# Reading a nanobody interface on acylphosphatase

A lone proline stood out among the charged side chains of this site on an Actinomycetes acylphosphatase. It closed a β-strand studded with acidic residues, with arginines on nearby strands and a helix alongside. The binder was a 115-residue nanobody (VHH).

Target sequence: MIARRFTVTGRVQGVGFRWAAQGEAERLGVVGRVRNRTDGAVEILAQGERAAMDEFASWLEHGPRFAQVADVDAEPVEPIDVDGFEITR

Starting nanobody: QVQLVESGGGLVQAGGSLRLSCAASGFAVSRKSMAWYRQAPGKEREWVAAITADDGSTKYADSVKGRFTISRDNAKNTVYLQMNSLKPEDTAVYYCYVYVGGDYWGQGTQVTVSA

Computed backbone of the complex, before any changes:
Amino acid sequence: MIARRFTVTGRVQGVGFRWAAQGEAERLGVVGRVRNRTDGAVEILAQGERAAMDEFASWLEHGPRFAQVADVDAEPVEPIDVDGFEITR
Amino acid sequence: QVQLVESGGGLVQAGGSLRLSCAASGFAVSRKSMAWYRQAPGKEREWVAAITADDGSTKYADSVKGRFTISRDNAKNTVYLQMNSLKPEDTAVYYCYVYVGGDYWGQGTQVTVSA
């Protein structure tokens, strides 16, 4: 189990990114939360098995069909205490 | 190509200090979140400290808060871990970490704290 805070930049808000990220996380068994930041980035706090987290990070590099991902940054964080993957404010 | 090289480890008495360095190449340390991990013998690798790409804010594991400080020098493309008030339980191999389209780790530098 590893936990990371991802910051996704580019044209990533208003394109269904948060909904797509939730679907992908649920498919992979990744728990956490996703939100839009006021600076235009999408922030994802995620935790899961290493292989699932690697696949999730790979998916974030492209996002949903209408996203234009410029960069994905990953910051390791302390383990999180959540059961599912939710969209937050 | 992304490369991380740790240095500055050594043997130190409890209560002492060390500064670890992580020299980076293939990316700018100012543009990526970076972290230090450590691994004691027979234990899993654990997160120690992080510095955020966005605003340079810092975060620490509870076990090192108030004793360790992560920082970066953009001109030298290097990240540091200042370790003060060292304890025997800080004995570990310390690793620098970055994500640049994948996970990258340094080779590690040994820190040994004697009673």

Every structure and binding outcome here was predicted from modelled complexes, and none was measured. Residues are numbered sequentially along each chain, not by an antibody scheme.

That proline was the target's P76, and in the starting model the binder's A35, Y37, W47 and Y97 gathered around it. CDR1 met the acidic strand, CDR2 reached the target's E75 and R37, and CDR3 extended toward the helix. Each mutant was built on the baseline, the best design up to that point, and compared with it.

## 1. Y99I

The Y99I mutant's predicted affinity sank far below the baseline. In CDR3, the binder's Y99 had rested against the target's A57, V72 and A74, between helix and strand, while hydrogen-bonding to E61. Isoleucine gave no reliable pose. It is hydrophobic but shorter and has no polar tip, so it presumably could not span the same surface.

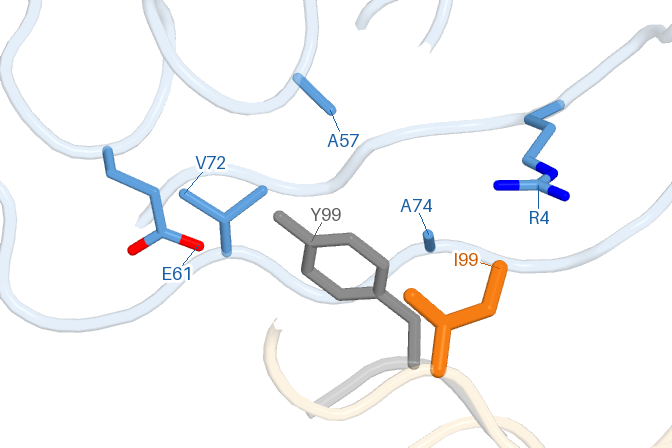
Y99I beside the target's A57, E61, V72 and A74, with the old side chain gray, the new one orange and target residues blue. Dashes in these pictures mark polar contacts in a single prediction; a bond that most other predictions lack is treated as absent in the text.

## 2. S33H

Taken on its own, S33H appeared to disfavor binding strongly in the prediction. The binder's S33, in CDR1, had hydrogen-bonded to the target's D73 through both backbone and side chain, and lay against E75. With histidine, the complex could not be modelled with confidence. A ring was probably too bulky for a position held so close to the strand.

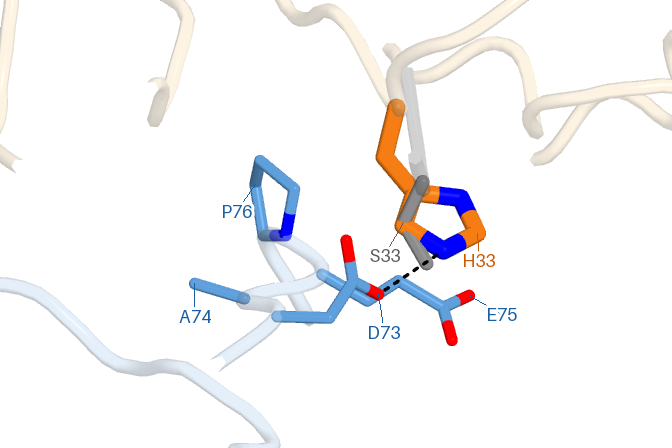
S33H with the target's D73, A74, E75 and P76.

## 3. Y99M

Y99M was predicted to impair binding severely. No dependable arrangement emerged to replace the tyrosine's contacts with the target's A57, V72, A74 and E61. Methionine has more reach than isoleucine, but it offers neither a flat face nor a hydroxyl, which suggested that a long greasy chain was not enough.

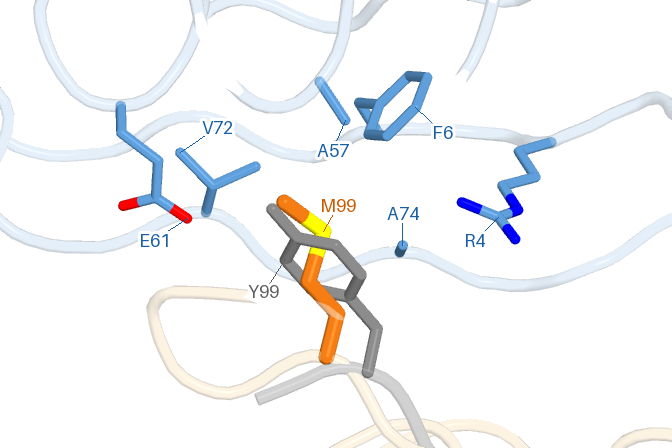
Y99M with the target's A57, E61, V72 and A74.

## 4. S33Y

The computed affinity of the S33Y mutant fell well below the baseline. Tyrosine kept the backbone hydrogen bond to the target's D73 and touched E75 and P76, but the serine's side-chain bond was gone. The binder's A35, Y37 and W47 also all lost their hold on P76. The large ring seemed to have gained its own contact with the proline at its neighbours' expense.

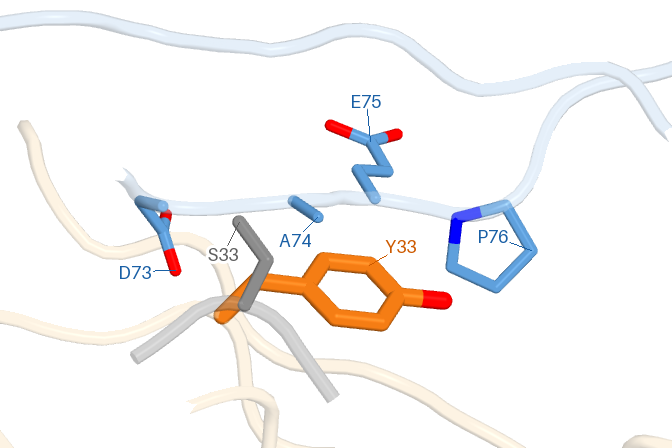
S33Y with the target's D73, E75 and P76.

## 5. K32H

By itself, K32H appeared to carry a heavy cost in predicted binding. The binder's K32, in CDR1, had formed a salt bridge with the target's D71 and a hydrogen bond to the backbone of V72. The histidine mutant had no convincing pose. Being shorter and mostly uncharged at neutral pH, histidine was probably unable to take over either role.

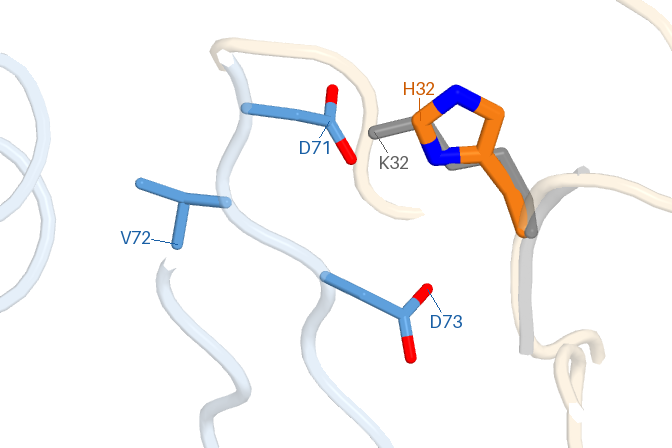
K32H with the target's D71, V72 and D73.

## 6. T52S

T52S was predicted to improve binding to the target. In CDR2, the binder's T52 had leaned on the target's E75 and hydrogen-bonded to it. Serine gave up the packing but kept the bond, and added one to the target's R5.

Elsewhere, the binder's D54 gained a salt bridge with R5, though it also came near the like-charged E43. The binder's D103 paired with the target's R50, and W47 slipped off P76. Removing a methyl group may have let the loop settle into a better polar network. This mutant became the baseline.

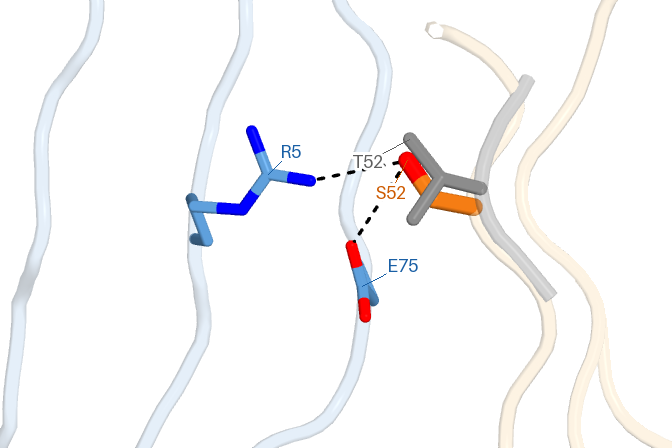
T52S with the target's R5 and E75.

## 7. Y99V

On the new baseline, the Y99V mutant's expected affinity dropped steeply. As with isoleucine, no trustworthy pose was found. Valine is shorter still, and probably could neither cover the target's A57, V72 and A74 as the ring had nor offer anything to E61.

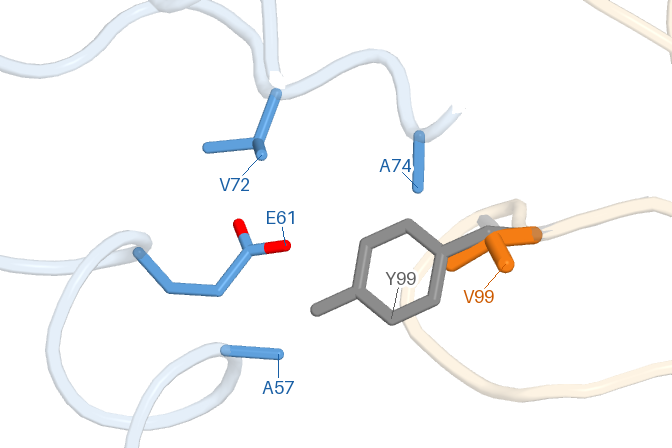
Y99V with the target's A57, E61, V72 and A74.

## 8. D54L

Taken alone, D54L appeared to disfavor binding in the model. The binder's D54, in CDR2, had made salt bridges with the target's R5 and R37, whereas leucine merely lay against R37. The binder's S52 also lost its hydrogen bonds to R5 and E75. Relief from the like charge of the target's E43 apparently did not make up for dismantling this network.

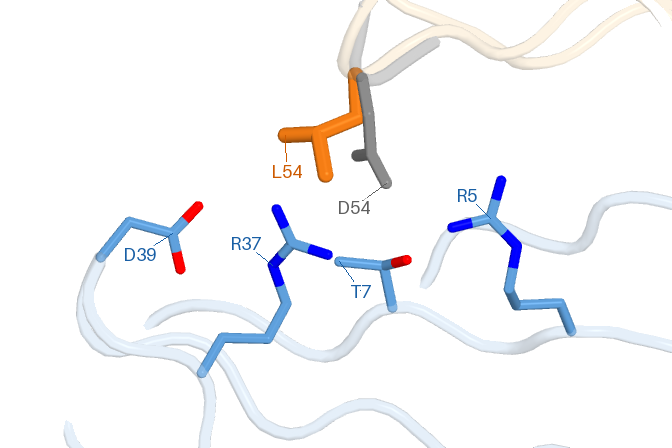
D54L with the target's R5, T7, R37 and D39.

## 9. Y99R

Y99R was predicted to weaken binding sharply. Arginine formed a salt bridge with the target's E61, hydrogen-bonded to the backbone of A57 and still packed against A57 and A74. However, it lost the tyrosine's contact with V72. The binder's W47 returned to P76, while its D103 parted from R50.

The new contacts looked attractive and did not readily explain so large a loss. A flexible, charged chain may simply have been a poor substitute for a ring on this nonpolar patch.

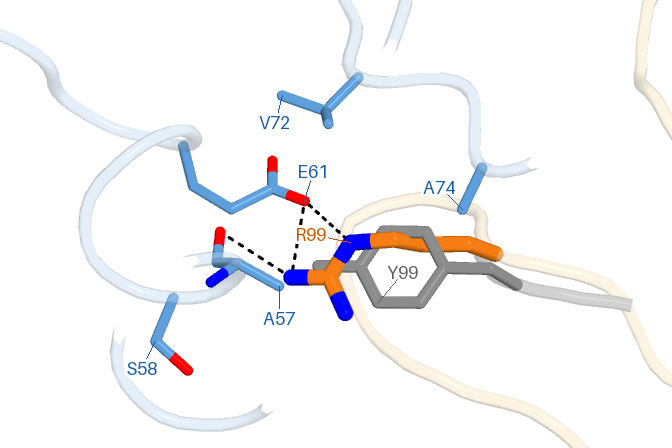
Y99R with the target's A57, E61, V72 and A74.

## 10. Y97L

The Y97L mutant's predicted affinity rose above the baseline. The binder's Y97, at the base of CDR3, had hydrogen-bonded to the target's R4 and rested on P76, while leucine only grazed both. The contacts did not explain the gain, although a smaller side chain may have eased crowding. Y97L was carried forward with T52S as the new baseline.

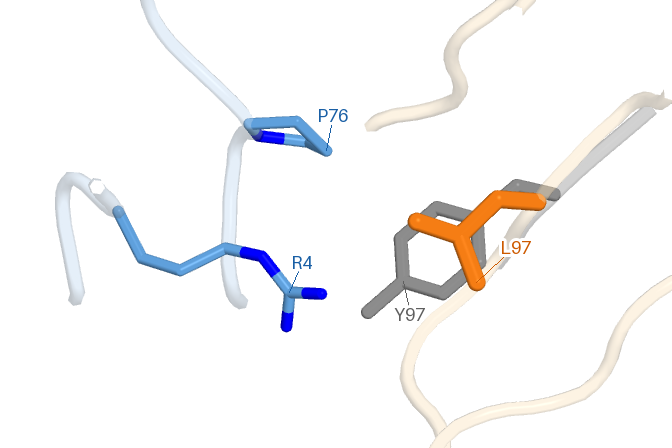
Y97L with the target's R4 and P76.

## 11. S33N

On its own, S33N appeared highly unfavorable for predicted binding. The serine's hydrogen bonds to the target's D73 and its contact with E75 gave way to an uncertain pose. Asparagine can hydrogen-bond and is only modestly larger, yet it fared badly, as histidine and tyrosine had. The likeliest reading was a tight limit on size.

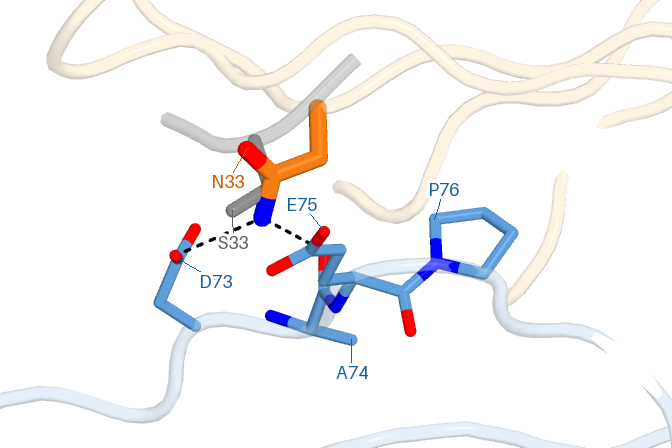
S33N with the target's D73, A74, E75 and P76.

## 12. A53Y

A53Y appeared to have essentially no effect on computed binding. The binder's A53, in CDR2, had only brushed the target's D73. Tyrosine lay against both T7 and D73, and the binder's D54 no longer sat close to the target's E43. There seemed to be room for a ring here, but the added contact brought no clear benefit, and the baseline kept its alanine.

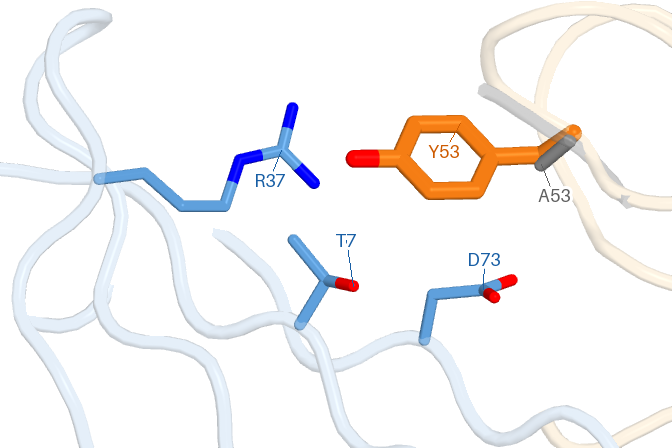
A53Y with the target's T7, R37 and D73.

## 13. K32R

The K32R mutant's predicted affinity stayed about level with the baseline. Arginine reproduced the lysine's salt bridge with the target's D71 and its hydrogen bond to the V72 backbone. The binder's W47 also picked up a hydrogen bond to the P76 backbone and a contact with V77, without evident gain. Set beside K32H, this suggested that reach and positive charge were what counted. Lysine was retained.

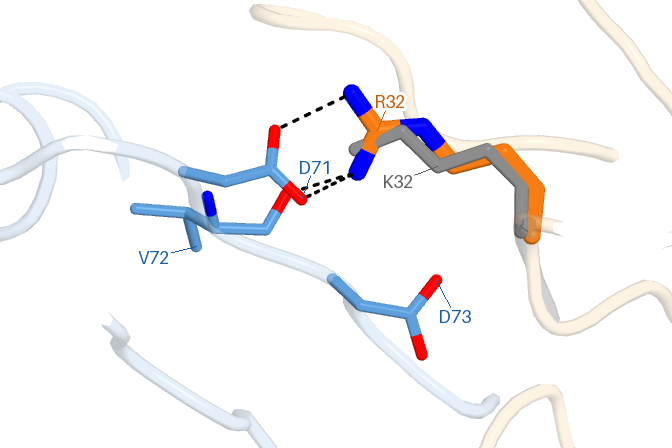
K32R with the target's D71, V72 and D73.

## 14. Y99F

Considered alone, Y99F appeared to disfavor binding in the prediction. Phenylalanine kept the packing against the target's A57, V72 and A74 but could not hydrogen-bond to E61, and the binder's D103 lost its salt bridge with R50. The penalty was milder than for the earlier replacements at this position, which suggested that the ring did much of the work and the hydroxyl added to it.

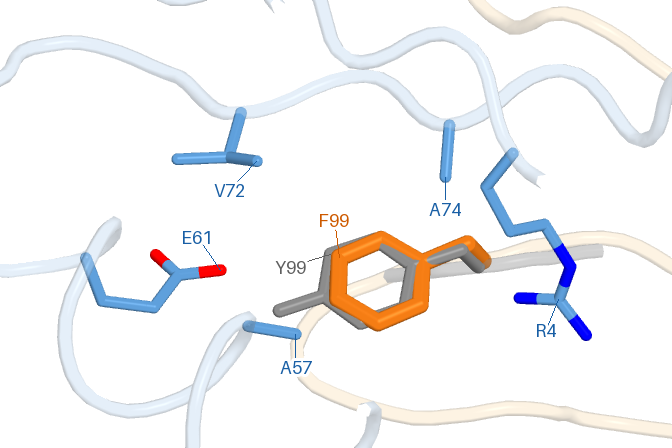
Y99F with the target's A57, E61, V72 and A74.

## 15. L97S

L97S was predicted to leave binding about unchanged. Leucine's glancing contacts with the target's R4 and P76 disappeared, and serine made no lasting ones. The binder's K32 gained a salt bridge with D73 and its A50 met P76, while its D54 drew away from E43 and its D103 lost R50.

That serine could match leucine suggested the earlier gain came from removing the tyrosine more than from anything leucine supplied. The baseline kept L97.

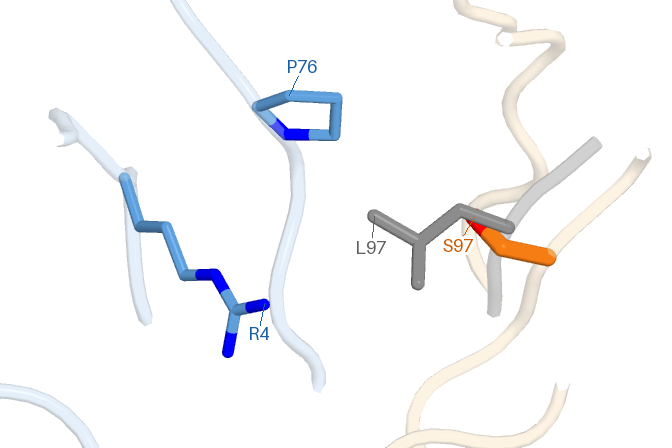
L97S with the target's R4 and P76.

## 16. Y99H

The Y99H mutant's modelled affinity fell far below the baseline. Histidine preserved a hydrogen bond to the target's E61 and contact with V72 and A74, but no longer packed against A57. The binder's K32 gained a salt bridge with D73, and its D103 lost the one with R50. Since phenylalanine had done better without any bond to E61, covering the whole nonpolar patch probably mattered more than that bond.

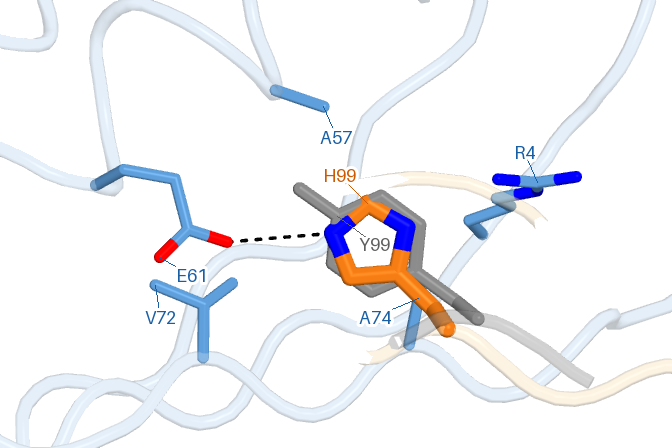
Y99H with the target's A57, E61, V72 and A74.

## What the predictions favored

The best design carried T52S and Y97L. Its interface was modelled with confidence, and it was predicted to bind far better than the starting nanobody.

Final nanobody: QVQLVESGGGLVQAGGSLRLSCAASGFAVSRKSMAWYRQAPGKEREWVAAISADDGSTKYADSVKGRFTISRDNAKNTVYLQMNSLKPEDTAVYYCLVYVGGDYWGQGTQVTVSA

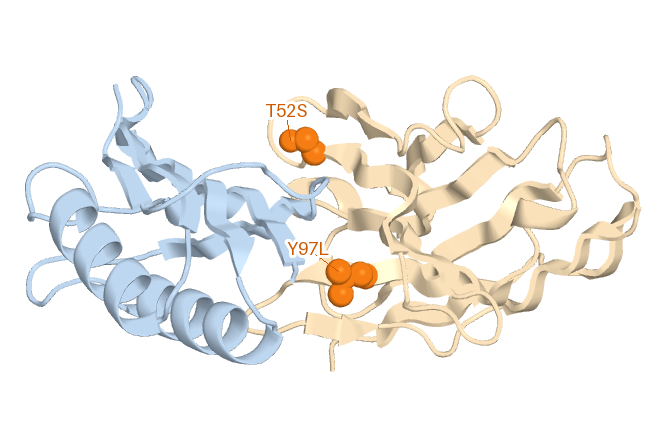
The final complex, with the target pale blue, the binder pale orange and the side chains that differ from the start as orange spheres.

The predictions favored a tyrosine at binder position 99, covering the target's A57, V72 and A74 while reaching E61. Along the acidic strand, they favored lysine or arginine at 32 for the target's D71 and a small serine at 33 for D73. In CDR2, serine at 52 and aspartate at 54 suited the target's E75, R5 and R37. The binder's A35 and Y37 remained against P76 and its D103 paired with R4 and R50, though none of these was mutated.

Position 97 did better with leucine than with tyrosine and tolerated serine, while 53 accepted a ring without benefit. The changes to avoid, on these predictions, were enlarging S33, trading K32 for a short and largely neutral side chain, making D54 hydrophobic, and replacing Y99, especially with anything that left part of its nonpolar patch uncovered.